An aspartate on a short helix sits at the heart of this site on a bacterial YwqJ-like deaminase. In the starting model, an antibody Fv reaches it from both the first and third heavy-chain loops (CDR-H1 and CDR-H3) and holds it with hydrogen bonds. Around it lie arginines, a glutamate and a mostly nonpolar patch.

The target sequence: MSDTVPGTASSLLVQGTITSQTNLTGDGEPRLHPAVREFFDGLVPSLREPFLGYCAESALVSDRLYAVDARRADGGTTSLAEAPAHFAGAALVSRKVRPHGDPEHGAPAPLCRSCAALAEAFGITVLQDS

The starting Fv: VH: QVQLQESGPGLVKPSETLSLTCTVSGFSVSGGSWHWVRQAPGKGLEWLGVIYYDGNTYYNTPFTSRLTISVDTSKNQFSLKLSSVTAADTAVYYCARMRWLALAHWGQGTLVTVSS VL: EIVLTQSPDFQSVTPKEKVTITCRASQSVSNSLHWYQQKPDQSPKLLIKHAKTLQSGIPSRFSGSGSGTDFTLTINSLEAEDAATYYCQQDKSDPYTFGQGTKLEIK

Here is the predicted structure of the unmutated complex.
């Protein structure tokens, strides 16, 4: 499952801000926002990837929601029902990361089934080409 | 703290509809997935069905024609209706919630007896 | 439908002994196999998820192993409070299914 170096780098554009992440390949645990966790806990089994929660895309969505929480005056946590509104007009692009010299480096990377479902549910546009 | 509590009639007559509600506190019912499980007296656990985040339902094969699971987001509840009950439907009914991809949160259960 | 078969159905055990309960799936469930403890008149309690992950608040004498089709729950030094019925459960695919249960009693 996460035994190889080849991976994915993704960028999320939301309201003029660009953030970037890579997939998690080490022993670290993903720090998923509660809303993302609840979304994944609600997926049908056929949409669950073995590495669910380790994708760059879910990390980006999670990071955006934590940033939203940090600005909340009430100190609360954004719910799954509230979460899609914070991605209005958002776009996401994912690229393959490969050792230097590999022609696949920088090629488009498709989202896994779980993260594709997440992007669809949150209204995030997935960009295939630059 | 997330809590699940089953409620509904403890006695239902044969051929009628068994109707139960699970009230969720400490968490919104509009996320995750919501399950019903039952246990006939002296028997094992039997999974009945689920409603997923996107509203899709899946009902265990013996129940596909009789079971309905639904969500009421305004009351933060999800419900079970089982039509055309018989004595074989006498059981303790549990509601349960998936957490970190396992059924970790359970209600305390409510006994429903089907009898004339 | 994935059938889970537990063994044994019933076991009478002496405190401090090691207990092993097995669960066999009719087809691969990868690591989507979970163990529950249920005491009389109580709800099932999740002990171990994804074959091996011990839940918070569960004593370290409980452990799980296996993947695919063959799984084991082990209690390394049985305590009196461990007398209960134990179930395995899979959620690899719909419908979710439970094993038939293993009842442990204390001698």
């Amino acid at each position: 499952m996460s035994d190889t170096v080849p991976g994915t780098a993704s960028s999320l554009l939301v309201q003029g801000t660009i953030t970037s992440q890579t997939n998690l390949t080490g022993d670290g645990e993903p720090r998923l926002h509660p809303a993302v966790r609840e979304f994944f806990d609600g997926l049908v089994p056929s949409l669950r990837e073995p590495f669910l929660g380790y994708c760059a895309e879910s990390a980006l969505v999670s990071d955006r929601l934590y940033a939203v929480d940090a600005r909340r005056a009430d100190g609360g946590t954004t719910s799954l029902a509230e979460a899609p509104a914070h991605f209005a007009g958002a776009a996401l692009v994912s690229r393959k990361v490969r050792p230097h010299g590999d022609p696949e480096h920088g090629a488009p990377a498709p989202l896994c089934r779980s993260c594709a479902a997440l992007a669809e549910a949150f209204g995030i546009t997935v960009l295939q080409d630059s | 703290q997330v809590q699940l509590q089953e409620s509904g009639p403890g006695l239902v007559k044969p051929s009628e509809t068994l109707s139960l509600t699970c009230t969720v506190s400490g968490f919104s019912v509009s996320g995750g997935s919501w399950h019903w499980v039952r246990q006939a007296p002296g028997k094992g656990l039997e999974w009945l069905g689920v409603i997923y985040y996107d509203g899709n339902t899946y009902y265990n094969t013996p129940f596909t024609s009789r079971l309905t699971i639904s969500v009421d987001t305004s009351k933060n509840q999800f419900s079970l209706k089982l039509s055309s009950v018989t004595a074989a439907d006498t059981a303790v009914y549990y509601c349960a919630r998936m957490r970190w991809l396992a059924l970790a949160h359970w209600g305390q259960g409510t006994l429903v007896t089907v009898s004339s | 439908e994935i059938v889970l078969t537990q063994s044994p159905d019933f076991q009478s055990v002496t405190p401090k002994e090691k207990v092993t309960i097995t669960c066999r799936a009719s087809q691969s469930v990868s690591n989507s196999l979970h163990w529950y403890q249920q005491k009389p008149d109580q709800s099932p309690k999740l002990l171990i998820k994804h074959a091996k992950t011990l839940q918070s608040g569960i004593p370290s004498r409980f452990s799980g192993s296996g993947s695919g089709t063959d799984f084991t729950l082990t209690i390394n030094s049985l305590e009196a409070e461990d007398a209960a019925t134990y179930y395995c459960q899979q959620d690899k695919s719909d419908p979710y299914t439970f094993g038939q249960g293993t009842k442990l009693e204390i001698k």

The structures and effects described here all come from computation, and none has been checked by experiment. Numbering runs sequentially along each chain rather than by an antibody scheme. Antibody residues are marked heavy-chain or light-chain, and the rest belong to the target. Each variant is compared with the working design, meaning the best so far.

What does heavy-chain G32K, a lysine for a glycine in CDR-H1, do to the starting Fv?

Result: Computed binding goes down sharply. The glycine makes a backbone-to-backbone hydrogen bond with target Glu38, whereas the lysine variant cannot be placed reliably on the target. Lysine might seem a natural partner for glutamate, but such a close approach may leave no room for a side chain.

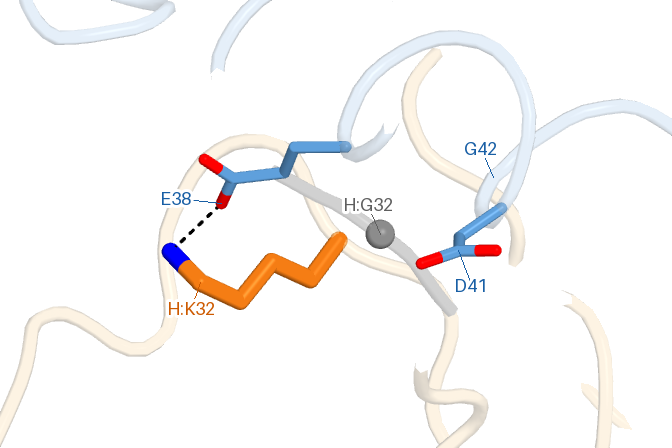
Heavy-chain G32K, with the old residue in gray, the new one in orange and target Glu38, Asp41 and Gly42 in blue. Throughout, dashed lines are the polar contacts of just the one model drawn; only those that persist from model to model count as bonds in the text.

How does heavy-chain Y52R fare, exchanging an aromatic ring in CDR-H2 for a long, positively charged side chain?

Result: The substitution is predicted to be beneficial and joins the working design. Tyrosine lies against target Leu43, Val44 and Pro45, while arginine rests on Gly42 and Val44. It may fit more closely over the surface that glycine leaves open, apparently enough to offset the like charge of nearby target Arg48.

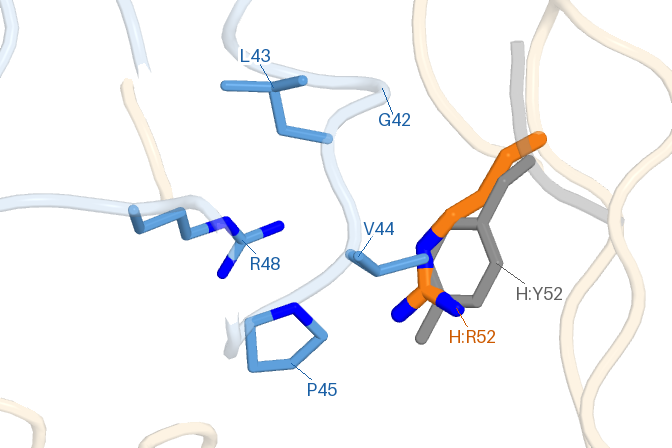
Heavy-chain Y52R with target Gly42, Leu43, Val44, Pro45 and Arg48.

What happens when light-chain D94N turns an acid in CDR-L3 into its amide?

Result: The change is predicted to be strongly deleterious. The aspartate touches target Pro45, and with asparagine no dependable complex emerges. The two side chains are similar in size, so charge may matter, though the proline contact does not explain why.

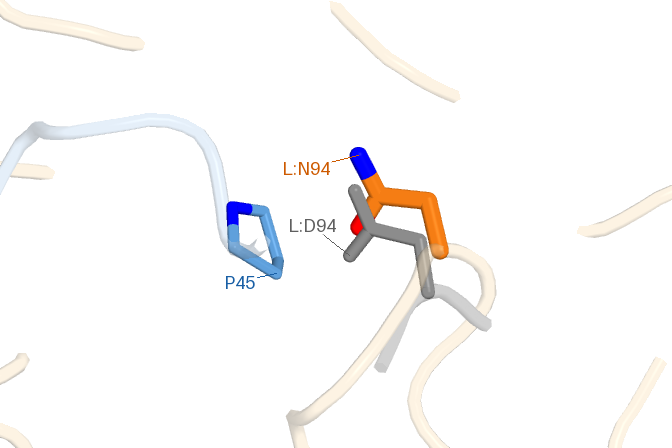
Light-chain D94N beside target Pro45.

What about heavy-chain R52F, which puts a ring back in CDR-H2?

Result: Computed binding falls steeply. Arginine's fit against target Gly42 and Val44 gives way to an uncertain binding mode. Since the original tyrosine does support a defined interface, a ring alone seems insufficient here.

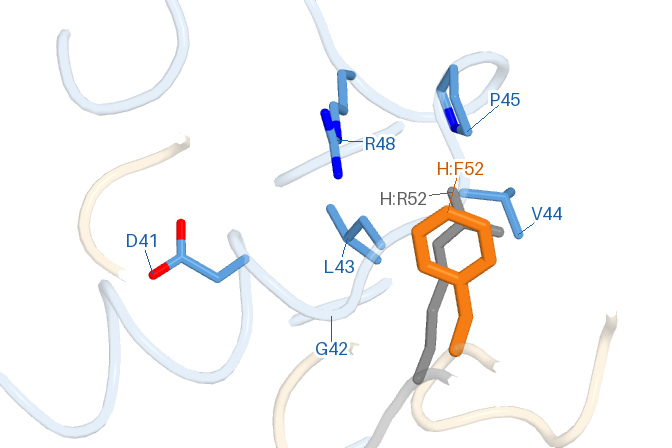
Heavy-chain R52F with the target stretch from Asp41 to Pro45, and Arg48.

How does a small polar residue do at that position, in heavy-chain R52S?

Result: Serine is predicted to be highly deleterious. The model finds no convincing placement for this variant, perhaps because serine is too short to cover target Gly42 and Val44 as arginine does.

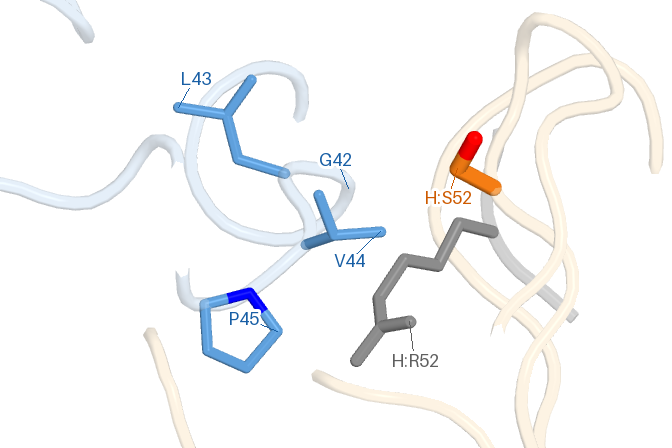
Heavy-chain R52S with target Gly42, Leu43, Val44 and Pro45.

What does heavy-chain G31R, adding a large basic side chain to CDR-H1, bring?

Result: It brings a large drop in computed binding. The glycine only grazes target Glu38 and Leu80, and arginine leaves the complex poorly defined. A glycine with so little contact may still matter, because it allows loop shapes that other residues resist.

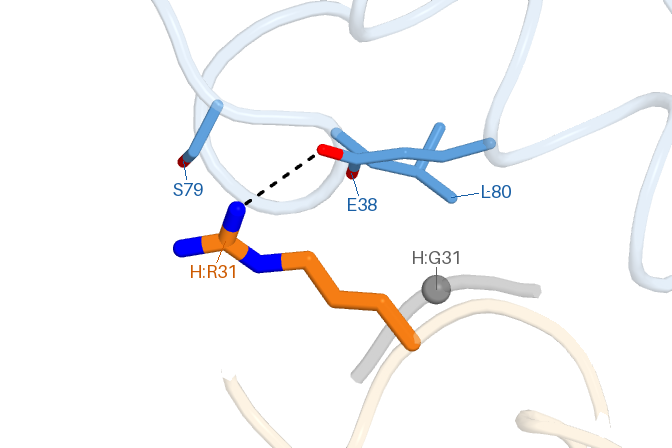
Heavy-chain G31R near target Glu38, Ser79 and Leu80.

What if heavy-chain R52K exchanges one positive residue in CDR-H2 for another?

Result: Computed binding goes down by a wide margin. No trustworthy arrangement replaces arginine's contacts with target Gly42 and Val44. Lysine keeps the charge and much of the length, which suggests that the flat shape or hydrogen-bonding ability of arginine's guanidinium group counts.

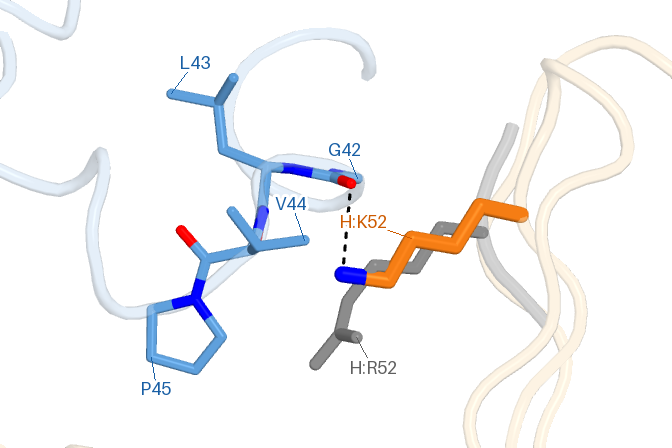
Heavy-chain R52K with target Gly42, Leu43, Val44 and Pro45.

How does CDR-H1 respond to a hydrophobic side chain, in heavy-chain G31L?

Result: Leucine is predicted to be strongly deleterious. In principle it could build on glycine's faint contact with target Leu80, but the Fv no longer docks convincingly. With arginine also disfavored, bulk or backbone geometry is a likelier cause than charge.

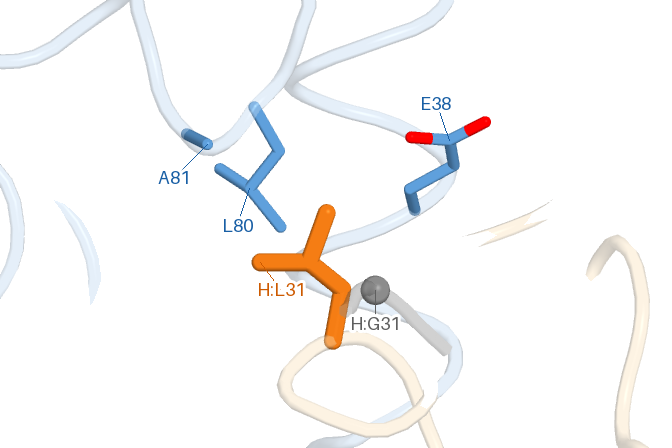
Heavy-chain G31L near target Glu38, Leu80 and Ala81.

What is the effect of heavy-chain Y53F, which removes a hydroxyl from CDR-H2?

Result: Computed binding goes up, and the working design now carries heavy-chain Y52R and Y53F. Both rings nestle against target Phe39, Gly42 and Leu80. As the partners are unchanged, the gain may come from sparing a polar hydroxyl these largely nonpolar surroundings.

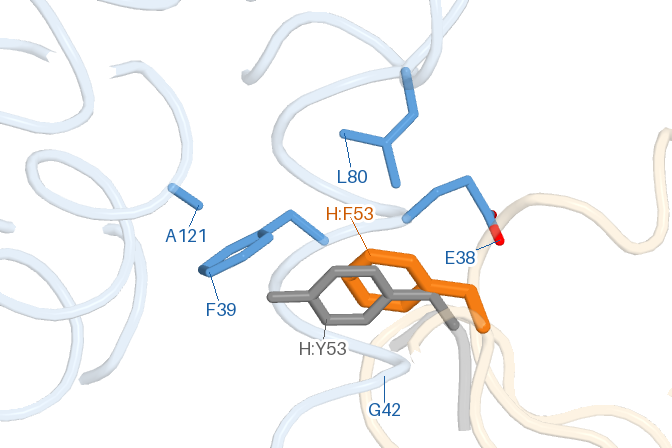
Heavy-chain Y53F among target Glu38, Phe39, Gly42, Leu80 and Ala121.

What comes of heavy-chain L101I, which moves a side-chain branch in CDR-H3?

Result: The substitution is predicted to be neutral, so leucine stays. Both residues hydrogen-bond to target Asp41 through their backbone and touch Leu52. Isoleucine also leans on Asp41 and Arg48, but the extra contact yields no clear advantage.

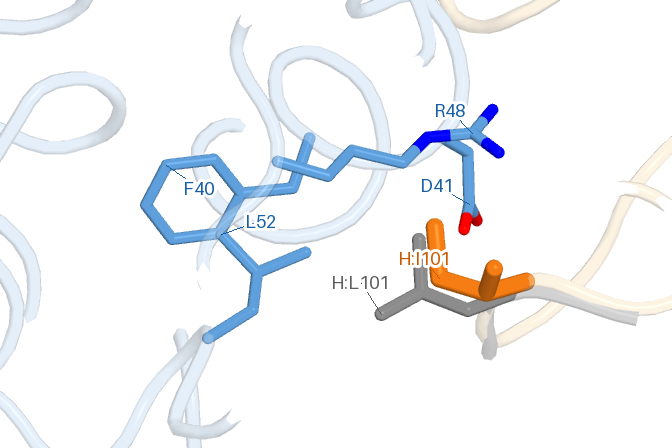
Heavy-chain L101I with target Phe40, Asp41, Arg48 and Leu52.

How does the largest aromatic side chain do in CDR-H2, as heavy-chain R52W?

Result: Computed binding drops heavily. Where arginine lies along target Gly42 and Val44, tryptophan gives no reliable bound structure. It is flat and can donate a hydrogen bond, but may be too broad and rigid to sit the same way.

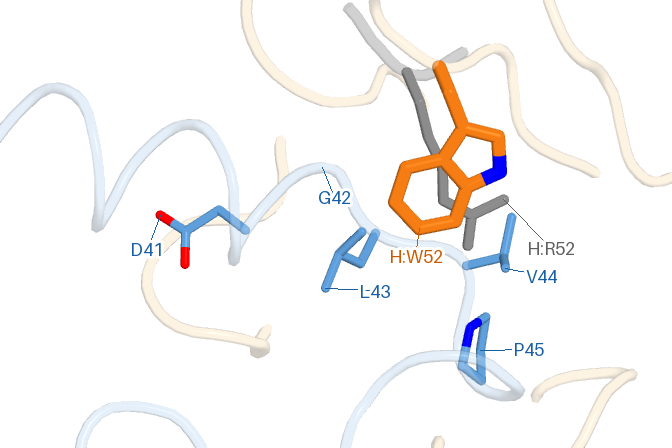
Heavy-chain R52W with target residues Asp41 through Pro45.

What does heavy-chain M98I do, swapping a flexible CDR-H3 side chain for a branched one?

Result: It is predicted to be highly deleterious. Either residue touches target Asp41, and the differences appear elsewhere. Heavy-chain Gly32 and Ser33 lose their hydrogen bonds to the backbones of target Glu38 and Asp41, respectively. Heavy-chain Arg52 trades its packing against Gly42 for a hydrogen bond to that residue's backbone, and light-chain Asp91 gains a salt bridge with target Arg48. Branching near the backbone may shift the loops, and the new bonds seem not to repay what CDR-H1 loses.

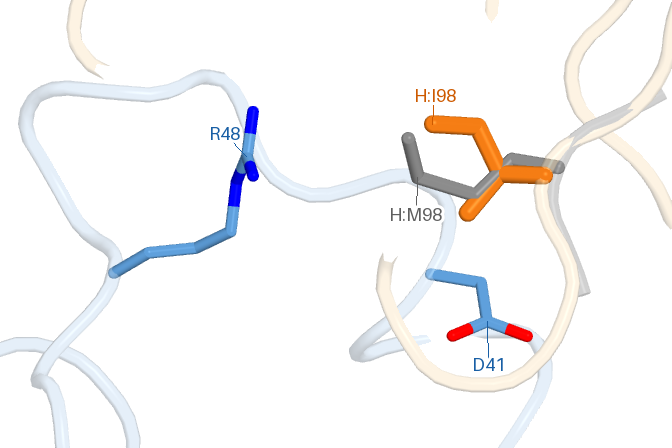
Heavy-chain M98I beside target Asp41 and Arg48.

And an uncharged amide in CDR-H2, heavy-chain R52N?

Result: Computed binding is far lower. Arginine's contacts with target Gly42 and Val44 give way to an ill-defined complex. Asparagine offers hydrogen bonds but probably lacks the reach.

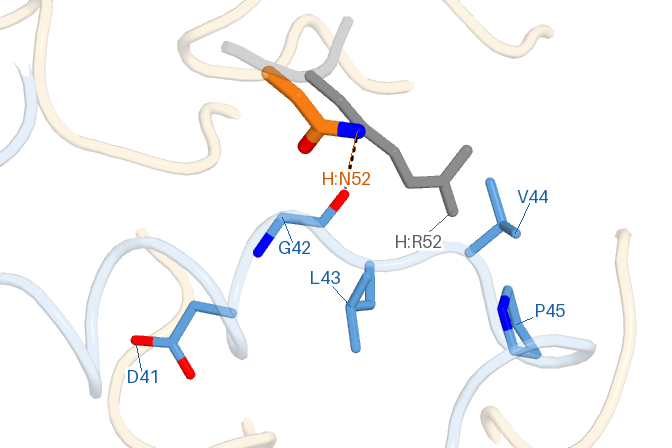
Heavy-chain R52N with target residues Asp41 through Pro45.

How does heavy-chain G31R behave now that the working design includes heavy-chain Phe53?

Result: It is again predicted to be strongly deleterious. Replacing the glycine that brushes target Glu38 and Leu80 leaves the Fv without a credible placement, so the preference holds with either ring at heavy-chain position 53.

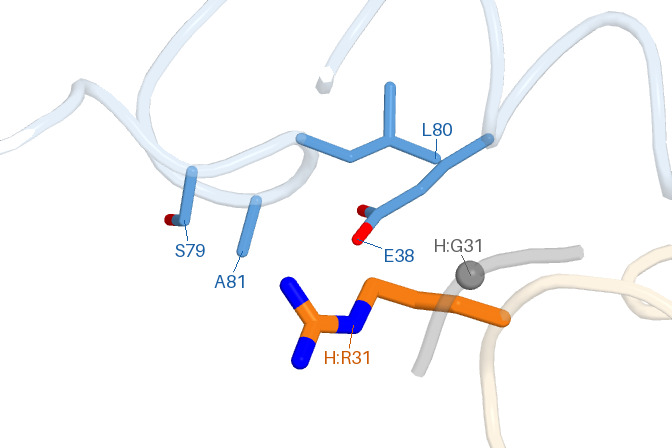
Heavy-chain G31R with target Glu38, Ser79, Leu80 and Ala81.

What follows from reversing a charge in CDR-H3 with heavy-chain R99D?

Result: The reversal is predicted to be beneficial and is carried forward. The original arginine sits close to target Arg37, positive against positive, whereas aspartate forms a salt bridge with it. Next door, heavy-chain Trp100 gains contact with target Glu29, Phe40 and Leu52. These gains presumably outweigh the cost of bringing a new negative charge near target Asp41.

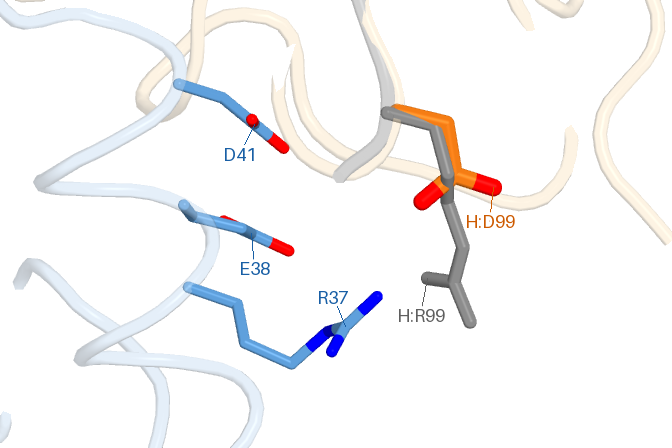
Heavy-chain R99D with target Arg37, Glu38 and Asp41.

The best design overall combines heavy-chain Y52R, Y53F and R99D. Its computed binding is far better than that of the starting Fv, and its interface is modelled with confidence.

Its sequence: VH: QVQLQESGPGLVKPSETLSLTCTVSGFSVSGGSWHWVRQAPGKGLEWLGVIRFDGNTYYNTPFTSRLTISVDTSKNQFSLKLSSVTAADTAVYYCARMDWLALAHWGQGTLVTVSS VL: EIVLTQSPDFQSVTPKEKVTITCRASQSVSNSLHWYQQKPDQSPKLLIKHAKTLQSGIPSRFSGSGSGTDFTLTINSLEAEDAATYYCQQDKSDPYTFGQGTKLEIK

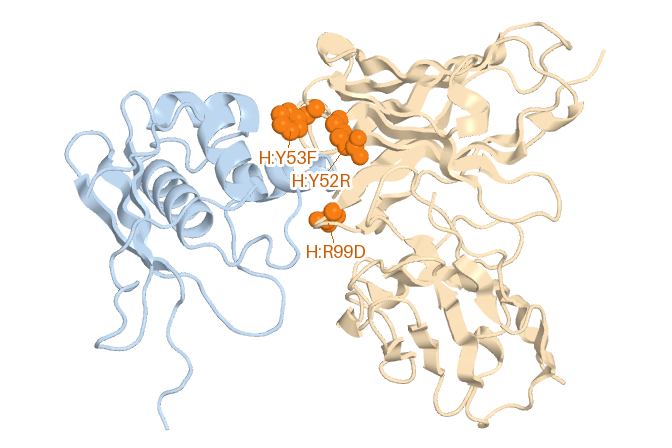
The whole final complex, with the target in pale blue, the Fv in pale orange and the side chains that differ from the start as orange spheres.

So what does this target want from a binder? The predictions favor a close, hydrogen-bonded grip on its helix, with heavy-chain Gly32 meeting Glu38, and with heavy-chain Ser33 and the backbones of heavy-chain Trp100 and Leu101 holding Asp41. Around that grip they favor arginine at heavy-chain position 52 over Gly42 and Val44, a nonpolar ring at 53 against Phe39 and Leu80, an acid at 99 facing Arg37, and the broad surface of tryptophan at 100. Leucine and isoleucine serve about equally at 101. Light-chain Lys49 pairs with target Glu29 and light-chain Tyr96 hydrogen-bonds to Arg48, although these, like heavy-chain Ser33 and Trp100, are never varied.

The predictions argue against bulky replacements for heavy-chain Gly31 and Gly32, isoleucine for heavy-chain Met98, and a positive charge opposite target Arg37. They also disfavor every replacement tried for heavy-chain Arg52, even lysine, and the seemingly mild change of light-chain Asp94 to asparagine.